Target, an archaeal protein-L-isoaspartate O-methyltransferase: MESFNKKMSLINYLKNSGFIKTKKVEEALINVDRANFVLSQYLSEAYEDKPLPIGYGQTISAPSIVAYMTELLEVNEGNKILEIGTGSGYQTAILSYLVKEKGLIVSIERIKELSEMAYKNLERLGLHKNVKLIVGDGSLGYEEEKPYDRIIITAATPVVPKFINMQLKNNGIAILPLGTLEEQKLAIIRKDEFGNIELRYDISVIFVPLIGYEGFKFGKEETN

Starting binder, a 124-residue nanobody (VHH): QVQLVESGGGLVQPGGSLRLSCAASGFSIDDYGVGWFRQDPGKEREFVAALLVKENIRAYADSVKGRFTISRDNAKNTLYLQMNNPKPEDTAVYYCARYRTSRVGYGPEYVDYWGQGTQVTVSS

Modelled complex:
């Protein structure tokens, strides 16, 4: 009763603030309950608009950022989506819900224990069946399932990863935080029907670093 | 030796146009991320636009999208910034930049070579 009221209050806030813009994203956030993706010690904070720790120096993103990035990604039923940074599986579950049974979410997490947590969270909600969880270096994308209709990266990168152009379909969209550990912008990449890429910087954000060959090294900025 | 030499700055009327050039030497602009930053006195350099030819990437700051266009002439090893419909807030020293990698990023901390700058003044 009280948690349902807190969830719906959060949803209304996100709508009124412009982070939720479409009915399908609203529906996904209502039906994919965030409480299933937070650590038990943070359950009382599950519906506050802030990031929460999930272990291993990682966080579940604030609901506003999850909603906003999902809206910018323009997800369609049947899409094949690459997600970098599975975390607890919350964003993964929202994407799984939106693409329906004909779609596929390929989600990469560097930390095995987080990938295992994400699987359990997805399975509990029955949202695991169209998800392929990979433990590995997400800064290289995932060649085996390319190309993707959409790419979303939920960890900061210092530069645009090389794989995005190679793995994103024409007419595709990629969303990623781009910058240093201290200053990042959400970058929106659109690939046109001819393969030309335009990148636009949007709001300021702060995400955990993407650790990997094409990302940050051990949580530090790559210097070359 | 890597050099970047800007030209084409000056006074322009609002709604007019101006084209900045950056002649590069000591490297091929096809091999690196290259771009334009601008700076007001006492402030940090602000990203304007970047180009990565090998990946067909063009990036723009939100404040200049639709008005400024980045391009290059590979035969002349020269980078351009076409400034259409400039506004008074576009008044700044404009710097040509090369990123230290063959990729583009946000902010000046990934730049390893700067030009000397060219002043653009948009009259009111």
């Amino acid at each position: 009763m009280e948690s349902f009221n807190k969830k719906m209050s959060l949803i209304n806030y996100l709508k009124n603030s412009g982070f939720i813009k479409t009915k399908k994203v609203e529906e996904a956030l209502i039906n994919v309950d965030r409480a299933n993706f937070v650590l038990s010690q943070y359950l009382s904070e599950a519906y506050e608009d802030k990031p929460l720790p999930i272990g291993y120096g990682q966080t579940i993103s604030a609901p506003s950022i999850v909603a906003y990035m999902t809206e910018l990604l323009e997800v369609n039923e049947g899409n094949k989506i690459l997600e970098i940074g599975t975390g607890s599986g919350y964003q993964t579950a929202i994407l799984s819900y939106l693409v329906k049974e004909k779609g596929l979410i390929v989600s990469i997490e560097r930390i095995k224990e987080l990938s295992e947590m994400a699987y359990k969270n997805l399975e509990r909600l029955g949202l695991h069946k169209n998800v392929k969880l990979i433990v590995g270096d997400g800064s290289l994308g995932y060649e085996e399932e390319k190309p993707y209709d959409r790419i979303i990266i939920t960890a900061a990168t210092p530069v645009v990863p090389k794989f995005i152009n190679m793995q994103l379909k024409n007419n595709g969209i990629a969303i990623l935080p781009l910058g240093t550990l201290e200053e990042q912008k959400l970058a929106i990449i659109r690939k046109d029907e001819f393969g030309n890429i335009e990148l636009r910087y949007d709001i300021s954000v702060i995400f955990v670093p993407l650790i990997g060959y094409e990302g940050f090294k051990f949580g530090k900025e790559e210097t070359n | 030796q890597v050099q970047l030499v800007e030209s084409g700055g000056g006074l322009v009327q609002p709604g007019g146009s101006l084209r900045l050039s950056c002649a590069a030497s000591g490297f091929s602009i096809d091999d690196y991320g290259v771009g334009w930053f601008r700076q007001d006195p006492g402030k940090e350099r602000e990203f304007v636009a970047a180009l990565l030819v090998k990946e067909n990437i063009r990036a723009y700051a939100d404040s200049v999208k639709g008005r400024f266009t980045i391009s290059r002439d590979n035969a002349k090893n020269t980078l351009y910034l076409q400034m259409n419909n400039p506004k008074p807030e576009d008044t700044a020293v404009y710097y040509c930049a090369r990123y230290r990698t063959s990729r583009v990023g946000y902010g000046p901390e990934y730049v390893d070579y700067w030009g000397q700058g060219t002043q653009v003044t948009v009259s009111s």

The site comprised target strand residues L178, G179, K185, I197 and L199 to Y201, the P158 to P161 loop, helical K162 and N165, and further loop residues including T180, E183 and E214. Numbering is sequential along each chain and follows no antibody scheme; every residue numbered above 124 belongs to the target. All structures and outcomes came from computation, and no binding was measured.

In the starting model, the binder's CDR2 and adjoining framework formed backbone hydrogen bonds with target I197 and L199, while framework F47 rested on target Y201. CDR3 covered most of the remaining site, with R103 reaching target E214, Y106 lying against L178 and Y201, and Y110 against P158 and T180. Each variant was made from the best design so far, the incumbent, and compared with it.

The variant carrying R58Q in CDR2 and T101S in CDR3 ranked far lower than the start. Binder R58 had formed backbone hydrogen bonds with target I197 and L199, whereas T101 only grazed V159 and N224. The variant could not be placed reliably on the target. Glutamine can make the same backbone bonds as arginine, so the old contacts did not explain the loss.

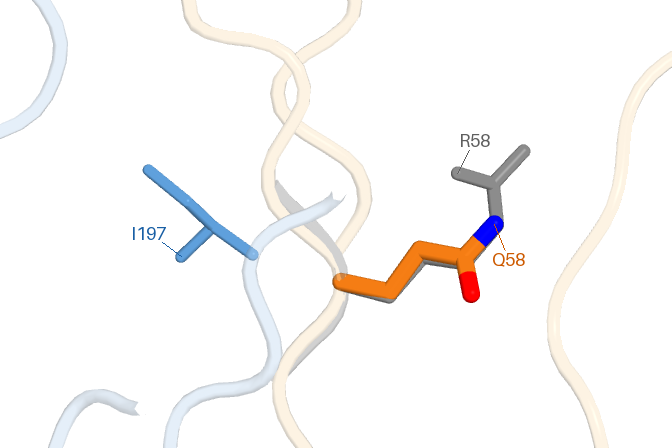
Binder edit R58Q near target I197, overlaid on the earlier pose, with the old side chain gray, the new one orange and the target blue. Here and below, any dashes link polar atoms that lie close in one sampled model; the text goes by what most predictions agree on, which may be fewer bonds.

Combining L52W in CDR2 with T101S and G105A in CDR3 gave a predicted gain. W52 made slight contact with target Y201, where leucine had had no steady partner, and S101 had no persistent contact. A105 kept the backbone hydrogen bond to Y201; its methyl group may have restricted a loop that glycine left flexible. Nearby, binder R103 gained a hydrogen bond to the backbone of target V160 and V104 gained packing against that residue, although other contacts were lost, including the bond from Y110 to target E221. No edit could be credited alone, and all three passed into the new incumbent.

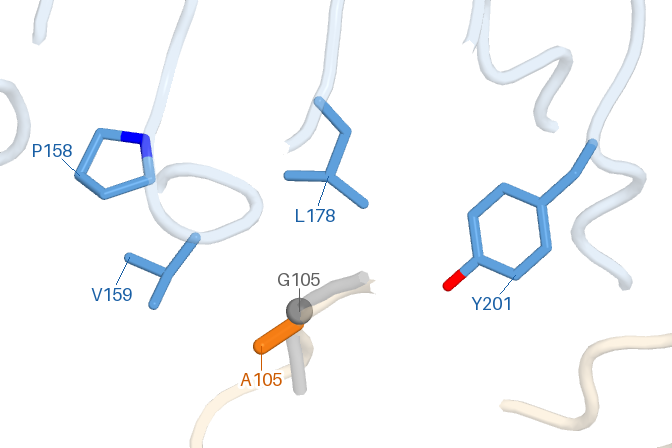
Binder edit G105A with target P158, V159, L178 and Y201.

The predicted effect of E55G, R103T and E109A together was strongly negative. Binder R103 had lain against target V159 and K162, bonded to the V160 backbone and formed a salt bridge with E214. E55 had only brushed target N165, and E109 had rested on T180 near the like charge of E183. No dependable complex emerged. Threonine has neither the reach nor the charge of arginine, which made R103T a plausible but unisolated cause.

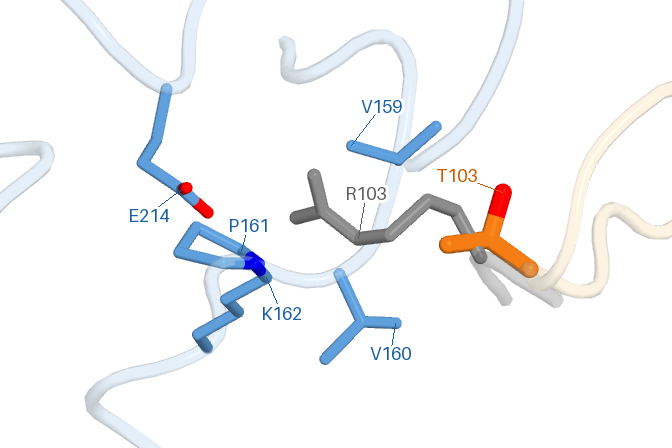
Binder edit R103T, overlaid on the earlier pose, with target V159 to K162 and E214.

A59L, A105T and Y106V produced a large predicted loss. In the incumbent, A59 touched target L199, the A105 backbone bonded to Y201, and Y106 packed against L178, K185 and Y201. The variant's position was too uncertain for new contacts to be read. Valine probably could not cover the surface spanned by the tyrosine ring, though added bulk at 59 or 105 may also have interfered.

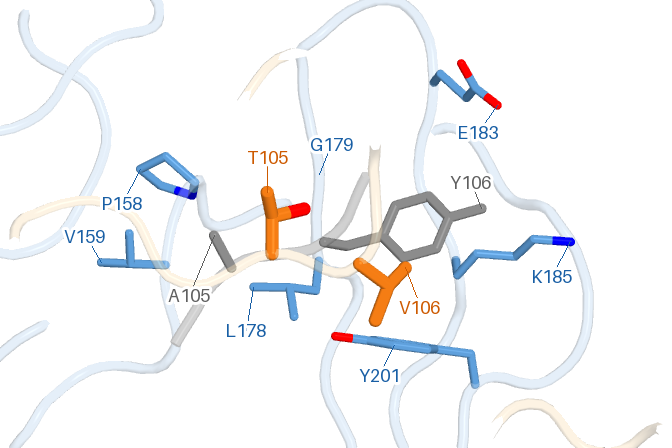
Binder edits Y106V and A105T, overlaid on the earlier pose, with target residues including V159, L178, K185 and Y201.

With R103K and Y106H, the design was expected to be a weaker binder. K103 still touched target V159 but lost the E214 salt bridge, the V160 hydrogen bond and the K162 contact. H106 retained target L178 and Y201 but no longer reached K185. The pattern suggested that a positive charge and an aromatic ring were not enough: arginine offers more hydrogen-bond donors than lysine, and tyrosine extends farther than histidine. The two effects could not be separated.

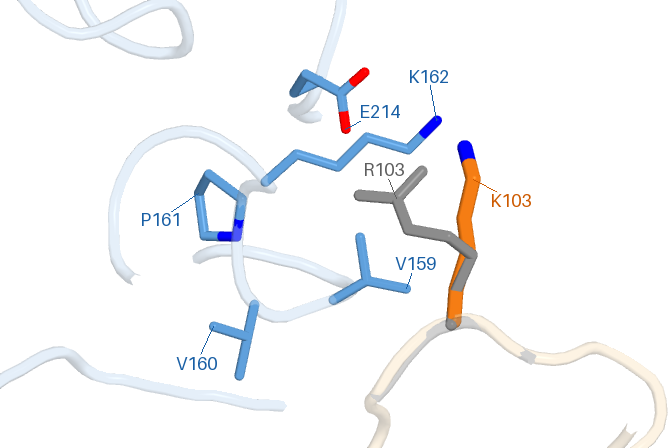
Binder edit R103K with target V159 to K162 and E214.

The adjacent CDR3 edits V104I and A105L ranked far below the incumbent. Both original residues had bonded to the target through their backbones, V104 to V160 and A105 to Y201, and V104 had also packed against V160. The model found no convincing arrangement for the variant. Backbone bonds require a close approach, which extra bulk at either position could have prevented.

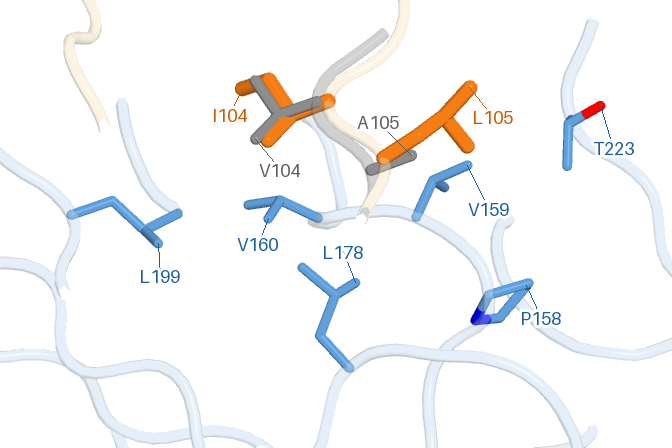
Binder edits V104I and A105L with target residues including P158, V159, V160 and L178.

Pairing V104R with Y110H led to a large predicted loss. Binder V104 had sat against target V160 and Y110 against T180, and the variant had no well-defined binding mode. A long, charged arginine was probably a poor match for the nonpolar V160 side chain, although the smaller ring at 110 may have contributed.

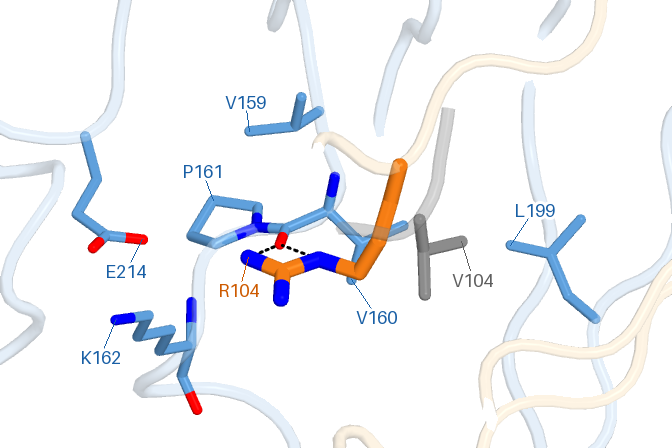
Binder edit V104R with target V159 to K162, L199 and E214.

The CDR2 variant I57V with A59V ranked higher and became the incumbent. V57 preserved the contact with target I197, while V59 extended its packing from L199 alone to R200 and Y201. Binder Y106 also gained contact with target G179 and E183, including a hydrogen bond to the latter, while the losses included the backbone bond from R58 to target L199. Better coverage of the target strand by V59 was a reasonable explanation, though the edits were not tested apart.

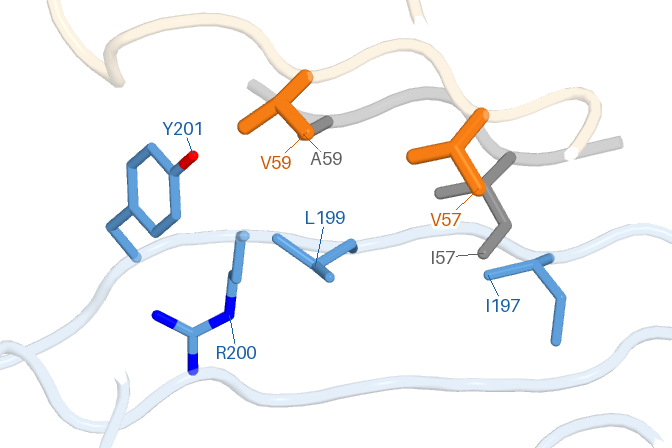
Binder edits A59V and I57V with target I197, L199, R200 and Y201.

For R100Y with Y110M, the predicted effect was negative. Binder R100 had only a marginal contact with target E222, and Y100 found no steady partner. M110 kept the packing against target P158 and T180 but lost tyrosine's contact with G179 and its hydrogen bond to that backbone. Binder Y106 lost contact with G179 too. Methionine has no hydroxyl to donate such a bond, which may account for part of the decline.

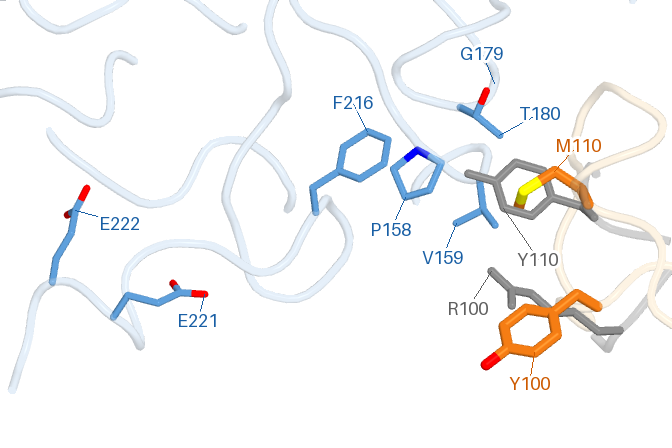
Binder edits Y110M and R100Y with target residues including P158, G179, T180 and E222.

The variant with N56D and Y110W was expected to be a much weaker binder. Binder N56 had lightly touched target N196 and I197, while Y110 had fitted against P158, G179 and T180. No reliable placement was obtained. The larger indole may have been unable to reproduce tyrosine's fit and its bond to G179, but an effect of the new charge at 56 could not be excluded.

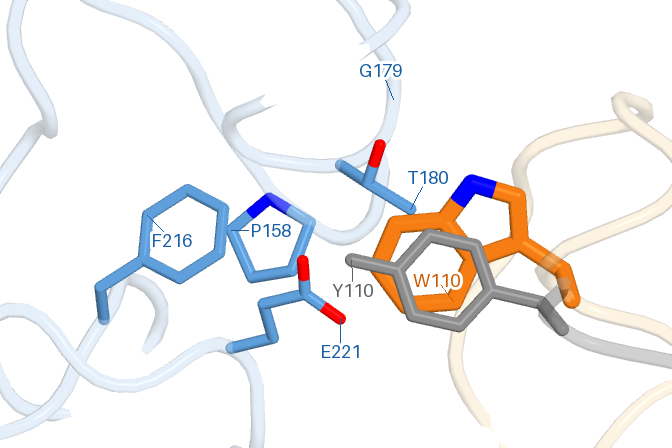
Binder edit Y110W, overlaid on the earlier pose, with target P158, G179, T180, F216 and E221.

Y106M together with Y110W ranked far lower. Binder Y106 had spanned target L178, G179, E183 to K185 and Y201, with a hydrogen bond to E183, and Y110 had covered the neighboring patch. With both tyrosines replaced, the complex was poorly defined. Both replacements are large and hydrophobic, so ring shape or hydroxyl position may have mattered at one or both sites.

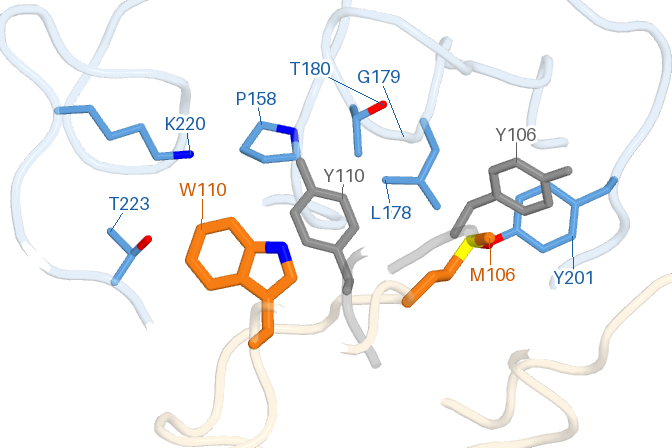
Binder edits Y106M and Y110W with target residues including P158, L178, G179, T180 and Y201.

K54A and V104I had a positive predicted effect, and both were carried forward. Binder position 54 had no stable target contact before or after. I104 kept valine's backbone bond and packing with target V160; elsewhere, V57 gained contact with target L199 and Y106 lost its hydrogen bond to E183. These small shifts did not clearly explain the gain. The tolerance of isoleucine here pointed to A105L as the likelier problem in the earlier V104I and A105L pair, although the backgrounds differed.

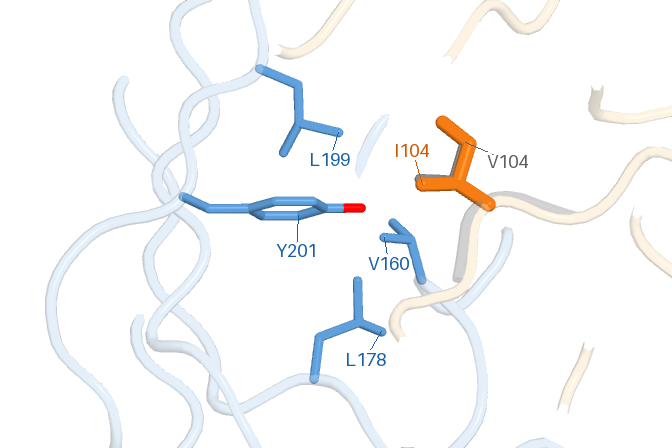
Binder edit V104I with target V160, L178, L199 and Y201.

N56I, Y106S and E109T brought a large predicted loss. Binder N56 had been at the edge of target I197, and E109 had lain on T180 near the like charge of E182. The variant gave no trustworthy contacts to compare. Serine could replace little of the broad packing of Y106, a likely cause consistent with the other substitutions there, although none was tested alone.

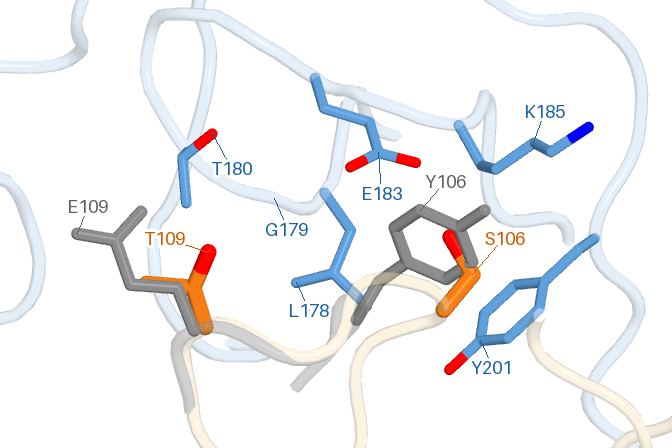
Binder edits Y106S and E109T, overlaid on the earlier pose, with target L178 to T180, E183, K185 and Y201.

The reversions V59A and A105G, combined with Y106I, ranked far lower than the incumbent. The binder shifted on the target: A59 touched only L199, G105 lost the bond to Y201 and merely skimmed P158 and V159, and I106 retained only L178 and Y201. Binder R103 also lost its bond to target V160. New backbone bonds from N56 and R58 to target I197 did not compensate, suggesting that CDR2 backbone pairing could not stand in for a well-seated CDR3.

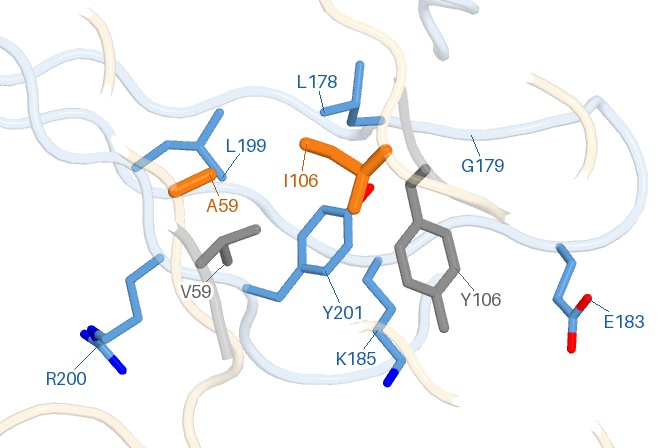
Binder edits Y106I and V59A with target residues including L178, E183, K185, L199 and Y201.

The best design was the incumbent established by K54A and V104I, which also carried L52W, I57V, A59V, T101S and G105A. It ranked far higher than the start, and its interface was predicted with confidence.

Final sequence: QVQLVESGGGLVQPGGSLRLSCAASGFSIDDYGVGWFRQDPGKEREFVAALWVAENVRVYADSVKGRFTISRDNAKNTLYLQMNNPKPEDTAVYYCARYRSSRIAYGPEYVDYWGQGTQVTVSS

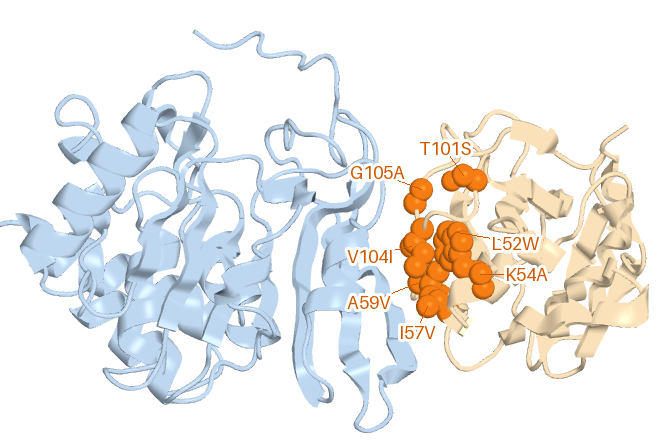
The whole final complex, with the target pale blue, the binder pale orange and side chains that differ from the start as orange spheres.

Overall, the predictions favored an interface carried by CDR3, with the caveat that every variant combined edits. The preferred binder had arginine at 103 to bridge target E214 and the V160 backbone, and a branched nonpolar residue, isoleucine or valine, at 104 against V160. It had a small alanine at 105, with its backbone bonded to target Y201. Tyrosine was preferred at 106 to span target L178, K185 and Y201, and at 110 to pack against P158 and T180 while bonding to G179. In CDR2, compact valines at 57 and 59 suited the target strand from I197 to Y201, supported by framework F47. The predictions disfavored variants that replaced R103 or either of these tyrosines, even conservatively, put a charge at 104, or enlarged 105 beyond alanine.